Side-chain replacements in a minibinder against a bacterial RES domain-containing protein

The target is a bacterial RES domain-containing protein, or possibly one domain of it: MRAFRLCRSSYPAYDGEGARRVGGRWNSKGVPVLYMSENRSLAVLEVLVHLSGTLPDKYLLGAADIPDEVAIERIADEDLPVGWSALSPGEQVATRLLGDAWVARQRSAVLSVPSVILGERNYVLNPAHSDFARIEFAQPETFRFDLRLISREPPLTDKEAHREPV

The starting design is an 88-residue minibinder: QDVDIDDEDFLEEAQEAFLQLYRELVELVGDGNEEDEELADQFLKRMIRAIQELFRDADDEEDFEIKYEQMEEMFQDLIDEVAEKKEQ

A model of the two together, with the target as the first chain:
Amino acid sequence: MRAFRLCRSSYPAYDGEGARRVGGRWNSKGVPVLYMSENRSLAVLEVLVHLSGTLPDKYLLGAADIPDEVAIERIADEDLPVGWSALSPGEQVATRLLGDAWVARQRSAVLSVPSVILGERNYVLNPAHSDFARIEFAQPETFRFDLRLISREPPLTDKEAHREPV
Amino acid sequence: QDVDIDDEDFLEEAQEAFLQLYRELVELVGDGNEEDEELADQFLKRMIRAIQELFRDADDEEDFEIKYEQMEEMFQDLIDEVAEKKEQ
């Protein structure tokens, strides 16, 4: 299968150091992992939701081919922590522990997890697992956001709210 | 939201402590024995519920510490019980 990652061009695309330094939903600080997404659009959205109104850097779109012989562990829906998708700091603790436990067990190089943004999959890769060396990483390609995705507008006045929101 | 449990150092310390307890269990149960895998999975599920309840229910930092210490002791007792079983 193939997975995708959007990252800033000033950092190596596939080394897992960003996640180790700051943590993520599925890893605590100090636990090196690599986050990837099921498709390019999801990889873009996962970055986009964290952008502020200023866009300082160029981005790279990376890809990985995960051979069929590499096991992928999946978190089943019934095993997800309650409120895994919606809560602020407390909820991330539960999913971080779940991901950290997966790293500690060394059962697979790849963990399939749900995306909070869309009903699709993200993947967490463990660089310390022996099967990680079997994953084939593509040369990252230059990516630029369409500026309409990142611009912020002031809140509409009552007179400018012609368009119905959802 | 919320309460005043957004001290980043405090949250990081609690998470690291729970991860250390889980690592102790994993070292103790060891390999891919099916019974040991189920034990590790049950332990992890209990830890996740416990930490979620702790962050949900704690009123302030002092209450958090009291509940945390009780949970840590409970999990350490479970690890000790597993250690005794492994000696049979």

All structures and effects described here are predictions from a structural model, plausible but not verified by experiment.

1. Isoleucine in place of Leu44, in the binder's second helix, leaves predicted affinity about the same. Either side chain rests against Ala101 of the target, although the binder's Ile48 loses its contact with target Leu97 in the variant. The small, nonpolar alanine seems to accept either isomer as a neighbor. The starting design remains the current lead.

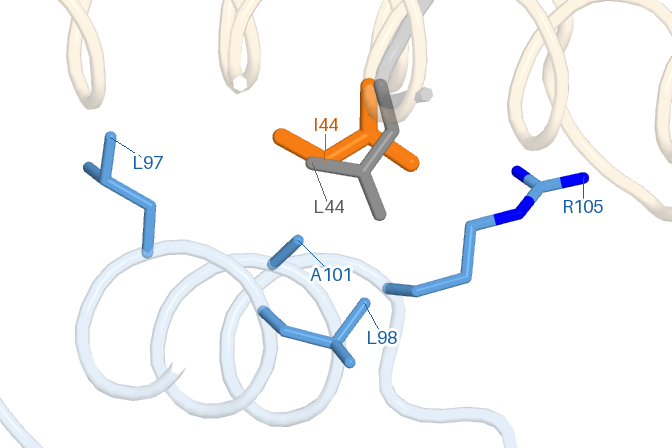
Isoleucine in place of Leu44, with the old side chain in gray, the new one in orange and target Leu97, Leu98, Ala101 and Arg105 in blue. Dashes in these pictures mark polar contacts in a single prediction; the text counts only contacts that most of the models share.

2. This step puts lysine in place of Glu37, glutamate in place of Asp41 and glutamine in place of Leu44, all in helix 2. Predicted affinity is far lower, and the variant cannot be placed on the target with confidence. In the current lead, Asp41 forms salt bridges with target Arg105 and Arg107, Glu37 lies at the edge of that pair, and Leu44 covers target Ala101. A positive charge near the arginines, a longer acid and a polar amide at a nonpolar contact could each contribute, but their effects cannot be separated. None is kept.

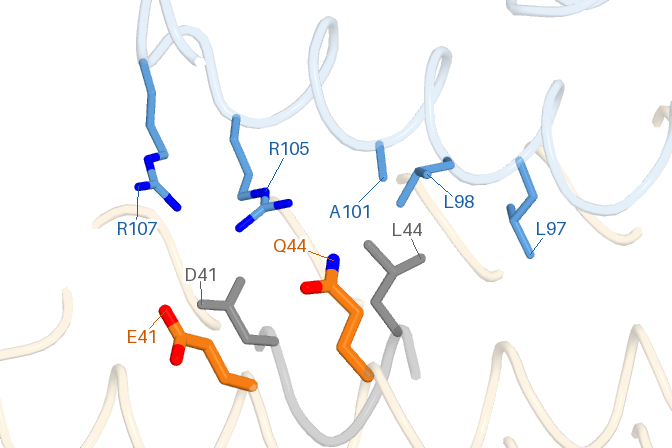
Glutamine in place of Leu44 and glutamate in place of Asp41, overlaid on the earlier pose beside target Ala101, Arg105 and Arg107.

3. With arginine in place of Glu12 in helix 1 and tyrosine in place of Asp41 in helix 2, the design scores far below the current lead. No reliable binding arrangement emerges. Both original acids pair with positive target residues, Glu12 with Lys29 and Asp41 with Arg105 and Arg107. Arginine would face a like charge, and tyrosine is bulky and neutral, so lost charge complementarity is a likely cause. Both replacements are dropped.

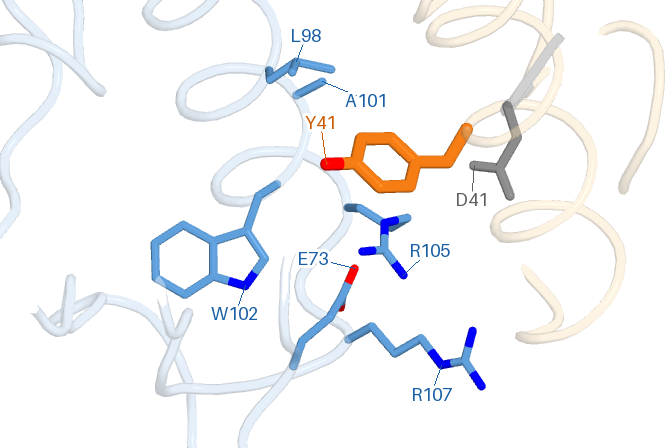
Tyrosine in place of Asp41, near target Ala101, Trp102, Arg105 and Arg107.

4. Lysine in place of Tyr22 in helix 1, together with phenylalanine in place of Leu44 and tyrosine in place of Met47 in helix 2, is predicted to impair binding severely. The modelled complex is too uncertain to show new contacts. In the current lead, Tyr22 lies over target Ala101, Ala104 and Arg105 and hydrogen-bonds to the arginine, while Leu44 meets Ala101 and Met47 grazes target Leu97. Lysine may be repelled by Arg105, and two added rings may crowd the target helix. The starting design stays.

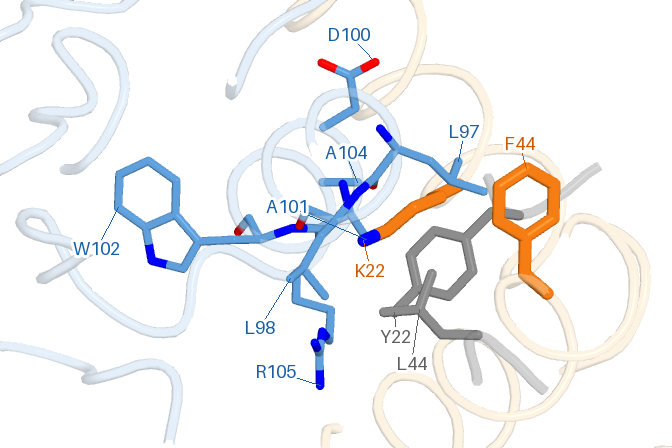
Lysine in place of Tyr22 and phenylalanine in place of Leu44, overlaid on the earlier pose beside target Leu97, Ala101, Ala104 and Arg105.

5. Methionine in place of Leu19 in helix 1, with valine in place of Ile51 in helix 2, is predicted to improve binding. Each position keeps its target partner, Asp100 for residue 19 and Val93 for residue 51, and both now also reach target Leu97. Covering this leucine from both helices plausibly outweighs two losses: the hydrogen bond from binder Gln15 to target Ser28, and the contact of binder Tyr22 with target Ala104. The gain belongs to the pair, and this variant becomes the current lead.

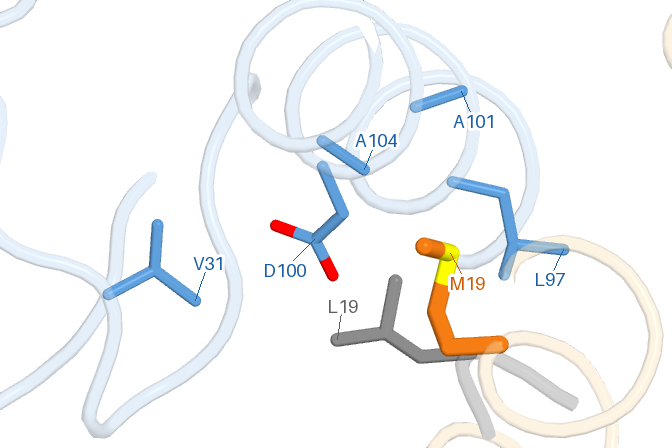
Methionine in place of Leu19, among target Leu97, Asp100, Ala101 and Ala104.

6. Next come isoleucine in place of Met19 and leucine in place of Tyr22, both in helix 1. The result is inferior by the score. Ile19 has no stable hold on the target, whereas methionine touches Leu97 and Asp100. Leu22 lies against target Asp100, Ala101 and Ala104 but gives up the tyrosine's packing and hydrogen bond with Arg105. Either loss could matter, and gains elsewhere, including the restored bond from binder Gln15 to target Ser28, apparently do not compensate. Met19 and Tyr22 stay.

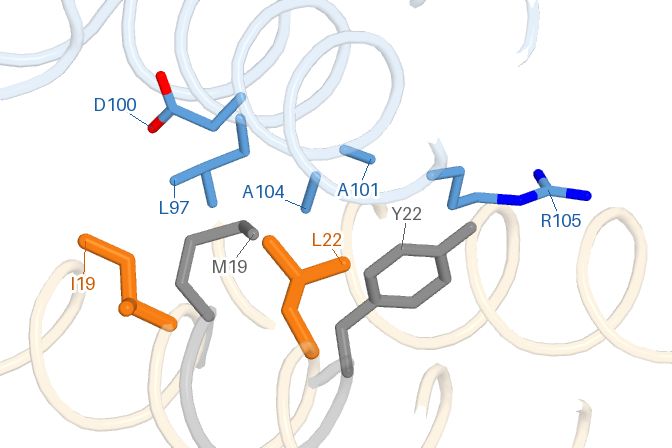
Leucine in place of Tyr22 and isoleucine in place of Met19, with target Leu97, Asp100, Ala101, Ala104 and Arg105.

7. Helix 1 receives glycine in place of Glu12, arginine in place of Gln15 and phenylalanine in place of Tyr22. The variant scores about level with the current lead. Gly12 gives up the contact with target Lys29. Residue 15 exchanges target Val93 and Arg96 for a hydrogen bond to Ser28, packing against Ser28 and Leu97, and a salt bridge with Asp100. Phe22 keeps the ring contacts without the hydrogen bond. Elsewhere, binder Met19 and Phe55 lose touch with target Leu97 and Val93, respectively. Gains and losses may cancel, and nothing is carried forward.

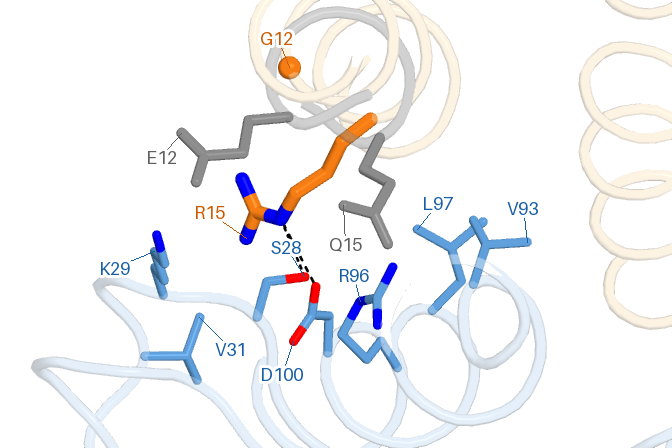
Arginine in place of Gln15 and glycine in place of Glu12, near target Ser28, Lys29, Arg96, Leu97 and Asp100.

8. Predicted affinity is lower with valine in place of Ala40 and arginine in place of Gln52, both in helix 2. Val40 presses against target Arg105, which alanine only brushes. Arg52 retains the glutamine's contact with target Ala94 and its hydrogen bond to the Val82 backbone, and adds packing on Pro81 and a bond to the Gly83 backbone. These richer contacts do not explain the decline, though confining a long, charged side chain may carry a cost. The current lead is unchanged.

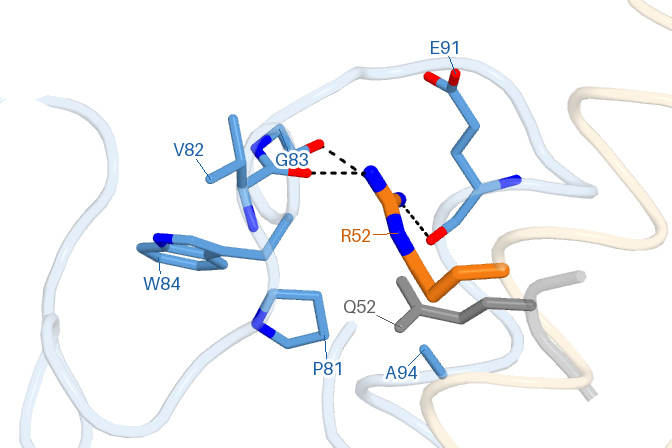
Arginine in place of Gln52, beside target Pro81, Val82, Gly83 and Ala94.

9. Leucine in place of Gln15, in helix 1, scores above the current lead. Glutamine touches target Val93 and hydrogen-bonds to Arg96, whereas leucine nestles among Ser28, Val93, Arg96 and Leu97. The nonpolar surface offered by valine, leucine and the arginine's carbon stem appears to suit a hydrophobic partner. The binder's N-terminal region also engages: Asp6 hydrogen-bonds to the backbone of target Gly90, and Glu8 meets target Pro89 and forms a salt bridge with Arg96. Leu15 joins the current lead.

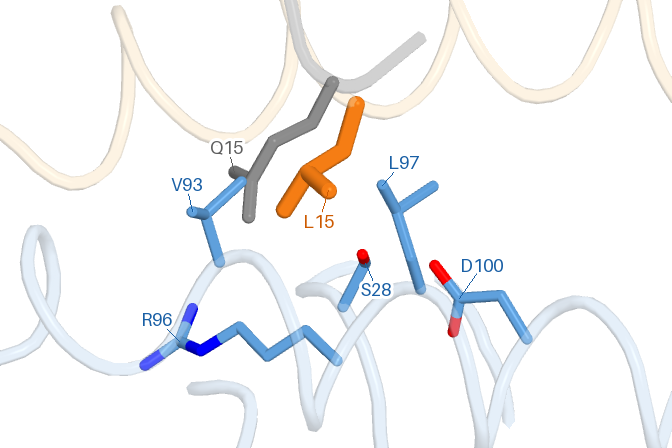
Leucine in place of Gln15, with target Ser28, Val93, Arg96, Leu97 and Asp100.

10. Phenylalanine in place of Tyr22, now alone, makes no appreciable difference to predicted binding. Both rings extend from helix 1 onto target Ala101 and Arg105, which suggests that the hydroxyl is dispensable. Nearby, binder Glu37 gains a backbone hydrogen bond with Arg105, Val26 loses contact with that arginine, and Met47 reaches target Leu97. The current lead keeps its tyrosine.

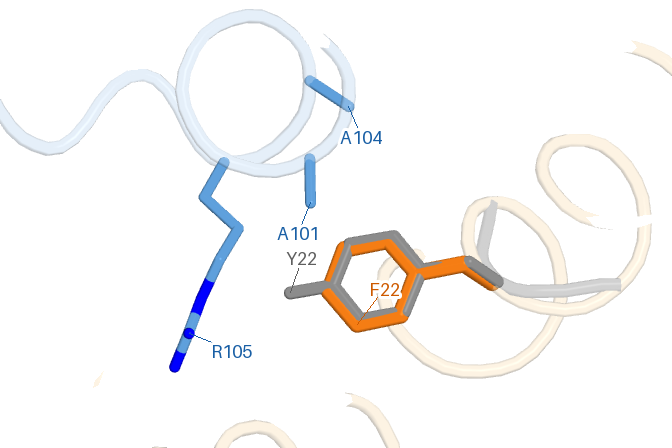
Phenylalanine in place of Tyr22, beside target Ala101, Ala104 and Arg105.

11. Glutamine in place of Phe55, in helix 2, is predicted to impair binding. The ring's hydrophobic contact with target Val93 gives way to a hydrogen bond with the backbone of target Gly90. At the same time, binder Asp6 loses its own bond to Gly90, and Glu8 separates from target Pro89 and Arg96. In this design, the new polar contact seems a poor exchange for those losses. Phe55 is retained.

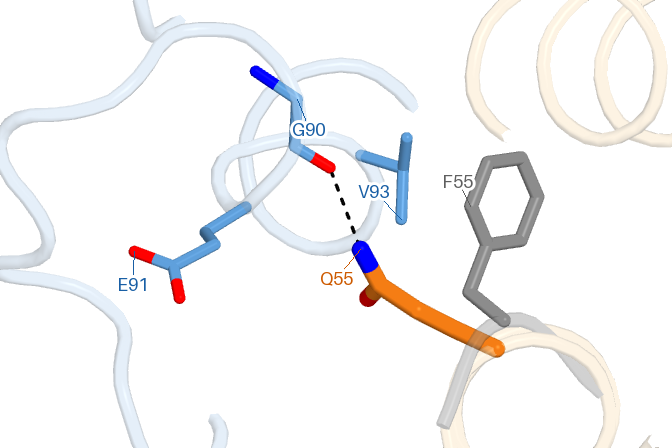
Glutamine in place of Phe55, near target Gly90, Glu91 and Val93.

12. This step combines leucine in place of Val26 in helix 1, valine in place of Ile48 in helix 2 and alanine in place of the binder's Glu73 in helix 3. Predicted affinity is higher. The longer Leu26 spans target Ala104 as well as Arg105. Val48 keeps the isoleucine's target partners, Ala94, Leu97 and Leu98, and residue 73 makes no lasting contact in either form. Binder Leu44 and Met47 gain packing on target Leu98 and Leu97, respectively, while Phe18 and Tyr22 lose theirs on Leu97 and Arg105. A smaller residue 48 may let its neighbors settle closer, but no single replacement can be credited. All three enter the current lead.

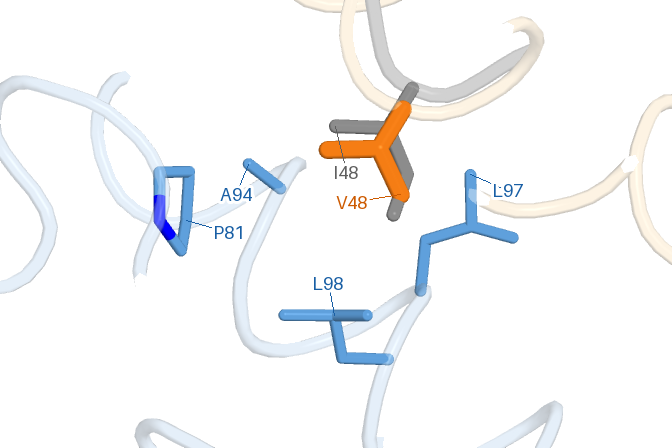
Valine in place of Ile48, among target Pro81, Ala94, Leu97 and Leu98.

13. With serine in place of Arg56, in helix 2, the design scores below the current lead. Neither residue has a persistent contact with the target, so direct contacts offer no explanation. Binder Ile5 and Asp6 do lose their hold on target Pro89 and Gly90, hinting at an indirect effect on the binder's shape. Arg56 stays.

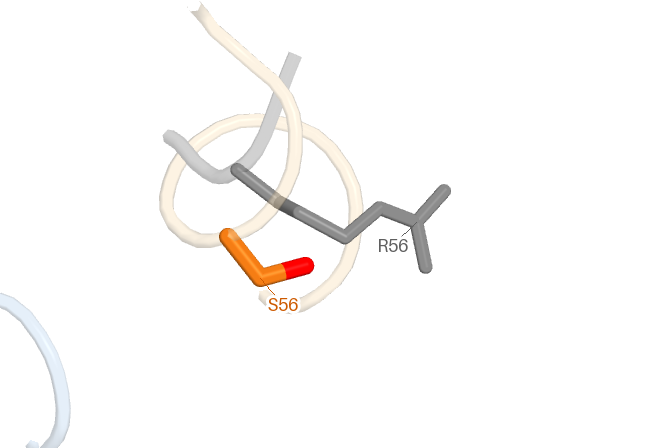
Serine in place of Arg56, with no target residue near enough to be drawn.

14. Aspartate in place of Glu37, in helix 2, leaves predicted affinity essentially unchanged. Glutamate forms salt bridges with target Arg105 and Arg107 and a backbone hydrogen bond with Arg105. The shorter acid keeps only the Arg105 salt bridge, which may suffice while binder Asp41 pairs with both arginines. The replacement is not adopted.

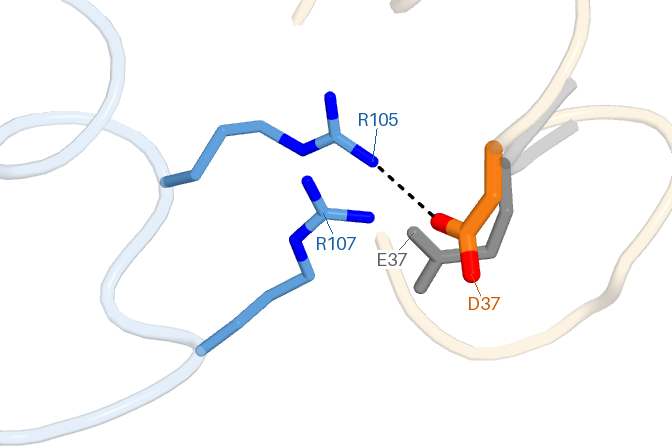
Aspartate in place of Glu37, beside target Arg105 and Arg107.

15. Aspartate in place of Glu37 is now paired with glutamine in place of Phe55, and the variant is roughly equal to the current lead by the score. Asp37 keeps the salt bridge and backbone hydrogen bond with target Arg105 but loses Arg107. Gln55 rests on target Glu91 rather than Val93. Binder Ile5 and Asp6 let go of the target, as in step 13, so that loss need not be costly by itself. Unlike in step 11, binder Glu8 keeps its contacts and adds target Gly90. This may soften the effect of Gln55, although Asp37 and the step 12 replacements both distinguish the two cases. The current lead stands.

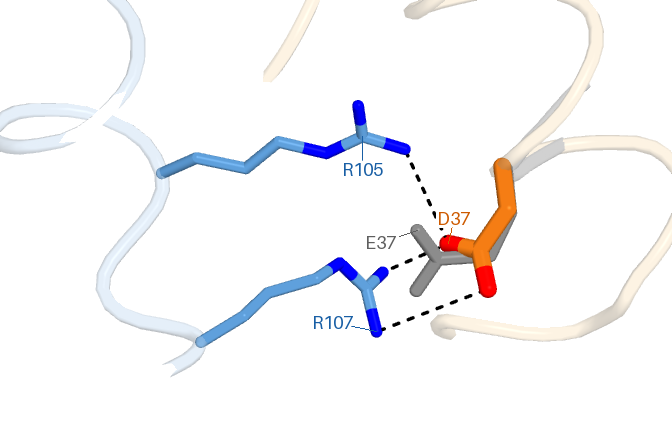
Aspartate in place of Glu37 in the paired variant, with target Arg105 and Arg107.

16. Valine in place of Phe18 and tryptophan in place of Tyr22, both in helix 1, are predicted neither to improve nor to impair binding appreciably. Val18 sits against target Leu97, which phenylalanine only skims. Trp22 covers target Ala101 and Arg105 and hydrogen-bonds to the Ala101 backbone, where tyrosine bonds to Arg105. Position 22 again appears tolerant of a different aromatic ring. Neither replacement is kept.

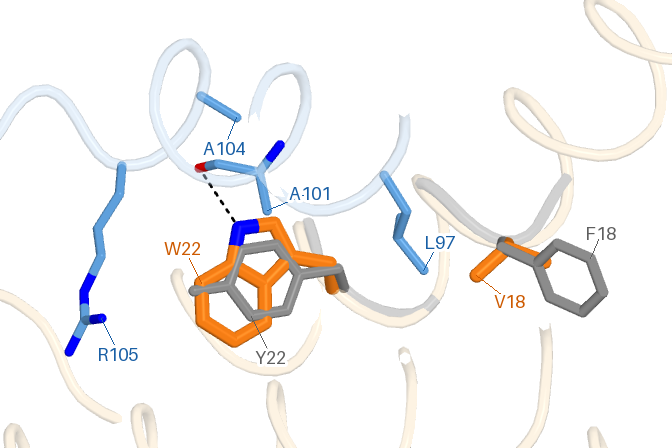
Tryptophan in place of Tyr22 and valine in place of Phe18, near target Leu97, Ala101, Ala104 and Arg105.

The best design overall comes from step 12 and carries Leu15, Met19, Leu26, Val48, Val51 and Ala73. It scores far above the start, and its interface is modelled with confidence. Its sequence is: QDVDIDDEDFLEEALEAFMQLYRELLELVGDGNEEDEELADQFLKRMVRAVQELFRDADDEEDFEIKYEQMEAMFQDLIDEVAEKKEQ

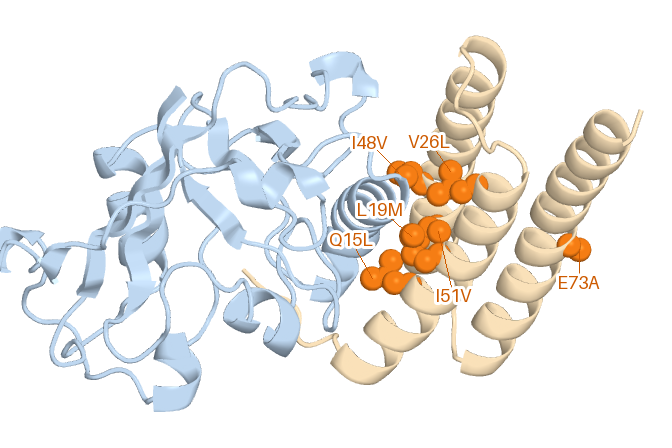
The whole final complex, with the target in pale blue, the binder in pale orange and side chains that differ from the start as orange spheres.

The predictions favor a binder that lays two helices over the nonpolar strip formed by target Val93, Ala94, Leu97, Leu98, Ala101 and Ala104. Each improvement brings new packing on Leu97. On the binder, leucine at 15 has the clearest support, since it is tested alone. Methionine at 19, leucine at 26 and compact valines at 48 and 51 are favored in combinations. Position 44 accepts leucine or isoleucine, and position 22 suits an aromatic ring, with or without a hydroxyl.

Around this core, the favored design matches the target's charges. Acids at binder positions 37 and 41 face Arg105 and Arg107, Glu8 faces Arg96, Asp9 and Glu12 face Lys29, and Lys45 faces Asp79. Either acid serves at 37, and binder Gln52 supplies a hydrogen bond to the target backbone at Val82.

The predictions most strongly disfavor combinations that put a positive charge at binder position 12, 22 or 37 while also altering Asp41 or making residue 44 polar or bulky. They also disfavor Ile19 with Leu22, and Val40 with Arg52 despite its added contacts. Phenylalanine is the safer choice at 55, where glutamine is tolerated in only one of two settings, and arginine is favored over serine at 56 even without a steady contact of its own.